A nanobody against an Escherichia tetratricopeptide repeat protein

The nanobody covers a helical face of this Escherichia tetratricopeptide repeat protein, along with neighbouring loops. The helices offer aromatic, aliphatic and polar side chains, and one loop is rich in acidic ones. All structures and binding effects here are computed, not measured, and may be mistaken.

Target: FMECMKKLILFTLLILHFPLTGYCAKEPSLDDLIQAEQRYSKNKQENLKNIIARAQGGDKSAQKGLGIVYQEGVTGVKNRDKAFYWFNLAASQGDDIAQFYVGLLYHQGDEDTPPDYQNAIHWYEKSARQGNLQAQINCANIYQFGPEKFHDIDKANPGSLKRRKRETPLHMLI

Starting nanobody: DVQLQASGGGSVQAGGSLRLSCVASQNISGEYLLGWYRQVPGSQRERVALIVMGNANYAGSVEGRFTISRDNAKNSIYLQMNNLKPEDSAVYYCRAAFDKKYWGQGTQVTVSS

Numbering is sequential along each chain, with no antibody scheme applied. The nanobody's CDR1 and CDR2 lie over target Tyr85 and its neighbours, while CDR3 meets target Asp81, Lys82, Glu111 and Asp112. Every mutation is in the nanobody, and each variant is built on and compared with the template, the best design so far.

The Y32S, K101P variant shows much poorer predicted binding. In the template, Tyr32 only grazes target Tyr85, whereas Lys101 forms salt bridges with target Glu111 and Asp112. Proline removes that charge and constrains the backbone, a plausible cause, but the variant has no reliable pose to inspect.

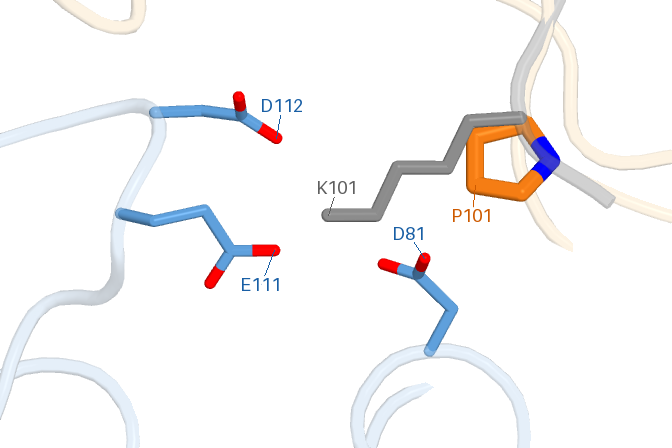
K101P overlaid on the template's pose, with the old side chain gray, the new one orange, and target Asp81, Glu111 and Asp112 blue. Dashes in these pictures mark polar contacts in a single prediction; the description keeps to bonds found in a majority of the models.

Variant R95V, A97R is predicted to be affinity-lowering. Arg95 in CDR3 pairs with target Asp81 and Asp112, and Ala97 rests against Asp81. Moving the arginine along the loop may spoil the pairing or crowd the site, though no dependable pose emerges.

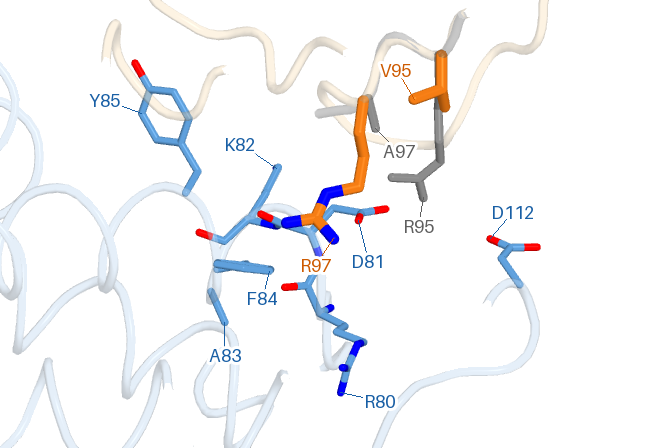
R95V and A97R overlaid on the template's pose, near target Asp81, Lys82 and Asp112.

Computed binding after R95Q, F98L is far weaker. Glutamine cannot replace the charge of Arg95, and leucine drops the Phe98 ring that lies against target Lys82. Either loss could matter, and the pose is again uncertain.

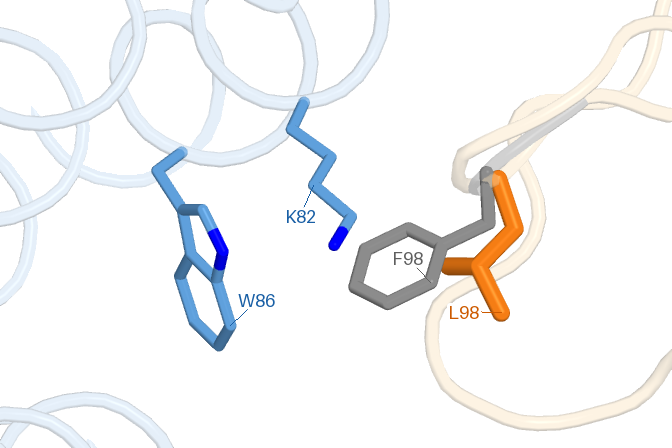
F98L overlaid on the template's pose, beside target Lys82 and Trp86.

In silico, M53R with N55V should raise affinity greatly. In CDR2, Arg53 keeps methionine's packing on target Leu89 and adds hydrogen bonds to target Tyr85 and the Gln56 backbone. Arginine's greasy stem and polar tip seem to suit this mixed surface. Val55 exchanges a hydrogen bond to target Ser92 for packing against it. The credit cannot be divided, and both mutations enter the template.

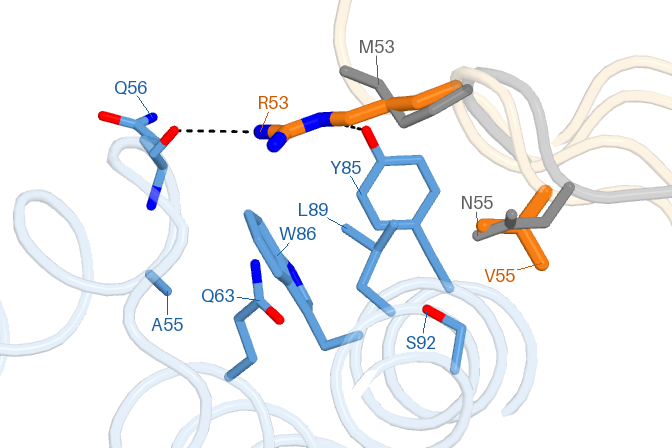
M53R and N55V among target Gln56, Tyr85, Leu89 and Ser92.

The Y32W, Y58M variant shows poorer modelled binding. Trp32, like tyrosine, only skims target Tyr85. Met58 loses the backbone hydrogen bond that Tyr58 makes with target Asn119, and nanobody Phe98 slips off target Lys82. These losses may explain the decline, and the template stands.

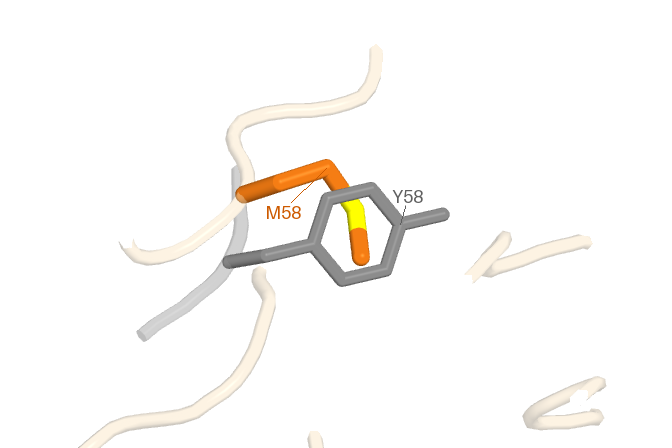
Y58M, with no target residue close enough to draw.

Variant V52A is predicted to be affinity-enhancing. Val52 touches target Tyr85, Asn88 and Leu89, while alanine keeps only Tyr85. However, nanobody Val55 now reaches target Leu89 and nanobody Asn57 reaches target Trp123, so the smaller residue may let CDR2 settle better. The gain comes despite Arg53 losing its hydrogen bond to Tyr85. Ala52 joins the template.

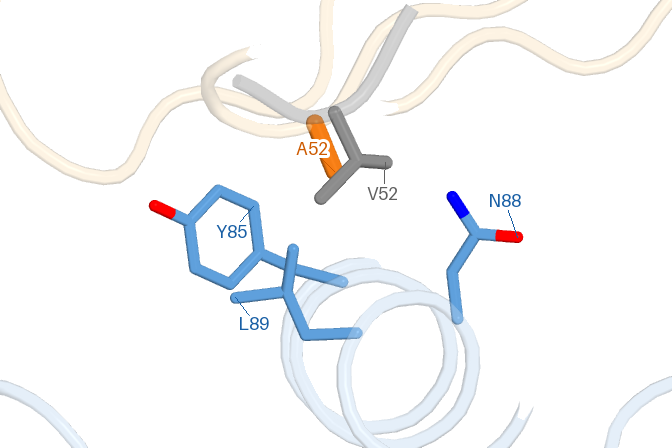
V52A beside target Tyr85, Asn88 and Leu89.

Predicted binding after V55A, R95E is much weaker. Ala55 still touches target Leu89 but gives up valine's packing on Ser92 and backbone hydrogen bond to Asn88. Glu95 replaces arginine's salt bridges with a negative charge beside target Asp81, which probably repels it. Nanobody Tyr58, Lys101 and Trp103 also lose contacts, and new ones elsewhere, including the restored Arg53 bond to target Tyr85, do not compensate.

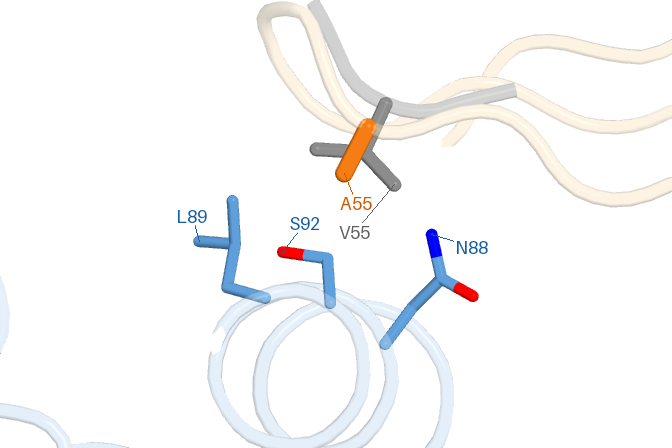
V55A beside target Asn88, Leu89 and Ser92.

In silico, Y32W with G54D should raise affinity. Trp32 remains at the fringe of target Tyr85, and neither glycine nor aspartate at 54 holds a steady contact, so the contacts do not explain the gain. Y32W also appeared in a weaker variant, but on a different template, and neither mutation is isolated. Both are carried forward.

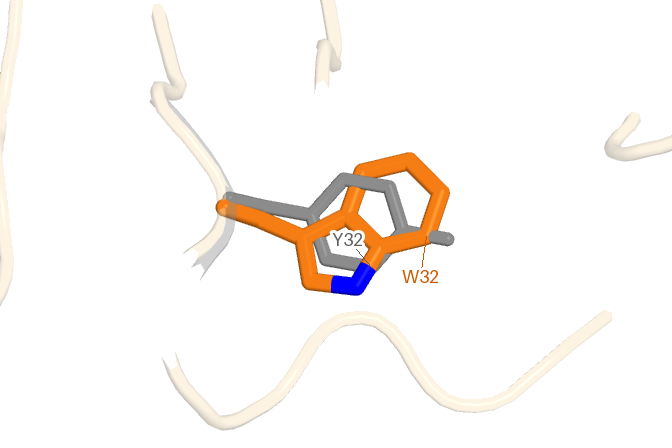
Y32W, with no target residue near enough to show.

The E31L variant shows poorer predicted binding. Leucine in this CDR1 position keeps the packing on target Tyr85 and Trp86 but cannot make glutamate's hydrogen bond to target Gln56. As the only mutation, it suggests that the polar tip matters even beside aromatic rings. Glu31 stays.

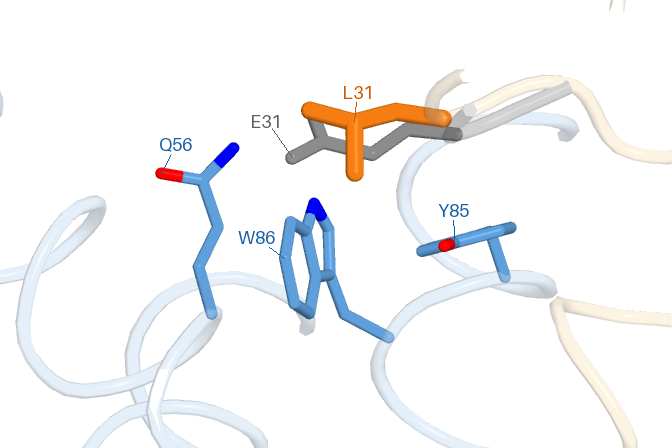
E31L beside target Gln56, Tyr85 and Trp86.

Variant E31L, K101Y is predicted to be strongly affinity-lowering, and has no trustworthy pose. The drop exceeds that of E31L alone, which points to an added cost from K101Y. Neutral tyrosine presumably cannot stand in for lysine against target Glu111 and Asp112.

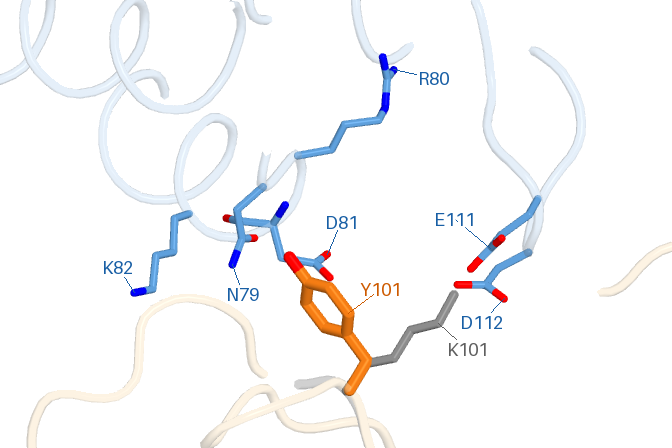
K101Y overlaid on the template's pose, near target Asp81, Glu111 and Asp112.

Modelled binding after G30I is about the same. Gly30 hardly reaches target Tyr85, and Ile30 makes a backbone hydrogen bond with it. The larger side chain finds no packing, and the template keeps glycine.

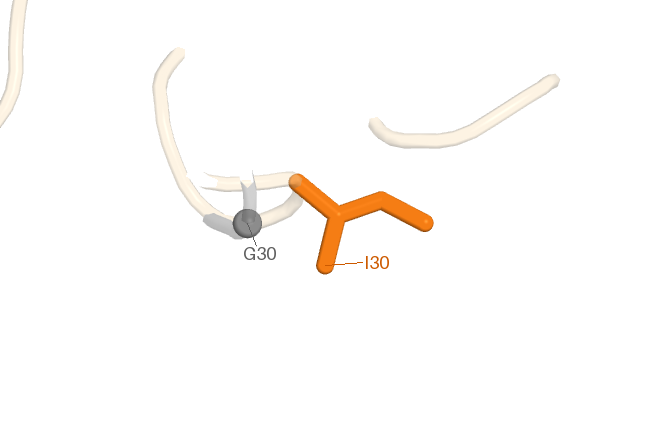
G30I, with no target residue within drawing range.

In silico, E31F with Y58N should lower affinity sharply. Phe31 lies against target Gln56, Tyr85 and Trp86 but lacks the hydrogen bond to Gln56. Asn58 loses the backbone bond to target Asn119, as Met58 did. Added aromatic surface seems a poor exchange for these polar links, though each mutation's share is unknown.

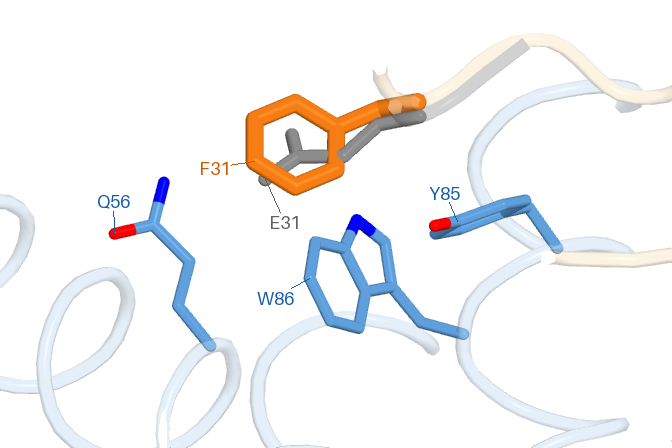
E31F against target Gln56, Tyr85 and Trp86.

The A52M, R53F variant shows far poorer computed binding. Met52 spreads beyond target Tyr85 to Tyr70, Lys82 and Trp86. Phe53 leaves target Leu89 for Ile52, Gln56 and Trp86, with a backbone hydrogen bond to Gln56. The whole pose shifts, and nanobody Glu31 trades its usual partners for a backbone bond to target Lys82. The bulkier pair probably forces a different seating, so extra local contact need not mean a better fit.

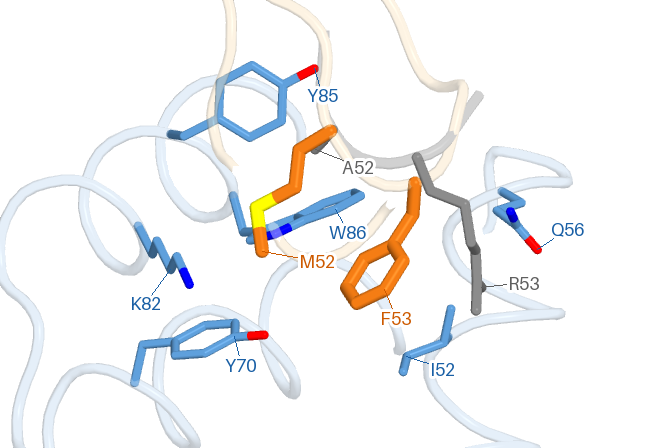
A52M and R53F, with the old binder overlaid on the new pose, among target Ile52, Gln56, Tyr70, Lys82, Tyr85 and Trp86.

Variant G30E is predicted to be roughly affinity-preserving. Glu30 gains the same backbone hydrogen bond to target Tyr85 as Ile30. Similar results from a charged and a greasy residue suggest that this side chain matters little. The template is unchanged.

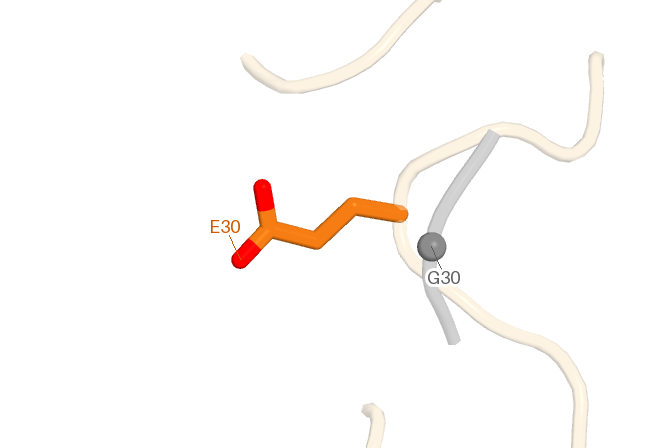
G30E, with no target residue close enough to appear.

Predicted binding after E31I, F98D is weaker. Ile31 packs against target Tyr85 and Trp86 but, like leucine, misses the Gln56 hydrogen bond. Asp98 keeps the backbone bond to target Asn79 while losing the packing on Lys82, and its charge finds no salt bridge with that lysine. Either change could contribute.

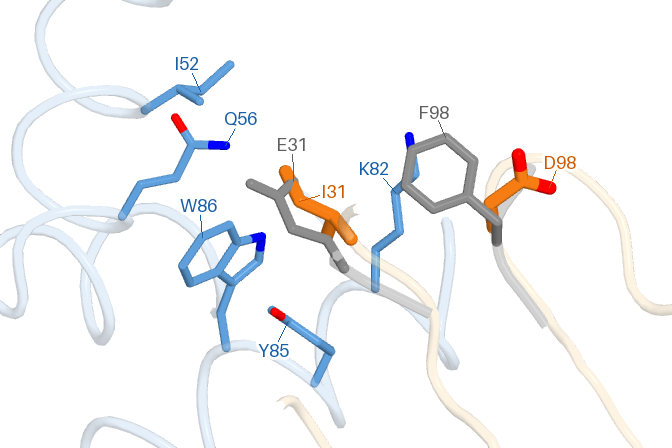
E31I and F98D near target Gln56, Lys82, Tyr85 and Trp86.

In silico, N57L should lower affinity severely. Asn57 in CDR2 hydrogen-bonds to target Asn88, which the similarly sized but nonpolar leucine side chain cannot do. Losing that bond is a likely cause, although no credible pose is available to confirm it.

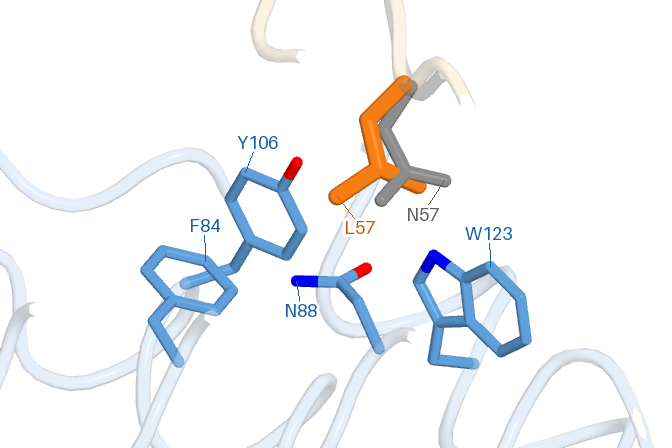
N57L overlaid on the template's pose, among target Phe84, Asn88, Tyr106 and Trp123.

The best design overall carries Y32W, V52A, M53R, G54D and N55V. It has a confidently modelled interface and is predicted to bind far better than the starting nanobody.

Final nanobody: DVQLQASGGGSVQAGGSLRLSCVASQNISGEWLLGWYRQVPGSQRERVALIARDVANYAGSVEGRFTISRDNAKNSIYLQMNNLKPEDSAVYYCRAAFDKKYWGQGTQVTVSS

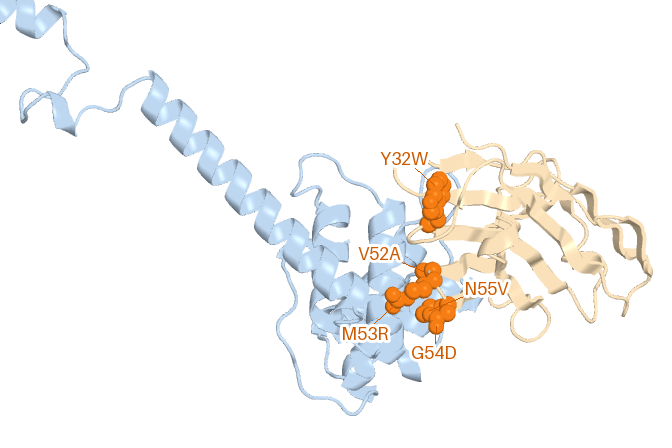
The final complex, with the target pale blue, the nanobody pale orange, and side chains that differ from the start as orange spheres.

The predictions favor a binder that meets this target's charges with opposite ones. Nanobody Arg95 and Lys101 face target Asp81, Glu111 and Asp112, and every variant that replaces either fares worse, though always alongside another mutation. Nanobody Arg47 and Asp99 also pair with target Asp110 and Lys82, while Leu33 and Leu50 cover target Phe84, but these positions are untested.

On the helical face, the predictions favor a small residue at nanobody position 52 against target Tyr85, with Arg53 and Val55 together over target Leu89 and Ser92. The clearest polar needs are nanobody Glu31 for target Gln56 and nanobody Asn57 for target Asn88. Tyr58 and Phe98 seem worth keeping on less direct evidence, position 30 is tolerant, and Trp32 with Asp54 helps for unclear reasons. What the predictions discourage is removing or reversing the positive charges of CDR3, putting bulky hydrophobic residues at 52 and 53 together, and replacing the polar side chains at 31 or 57 with greasy ones.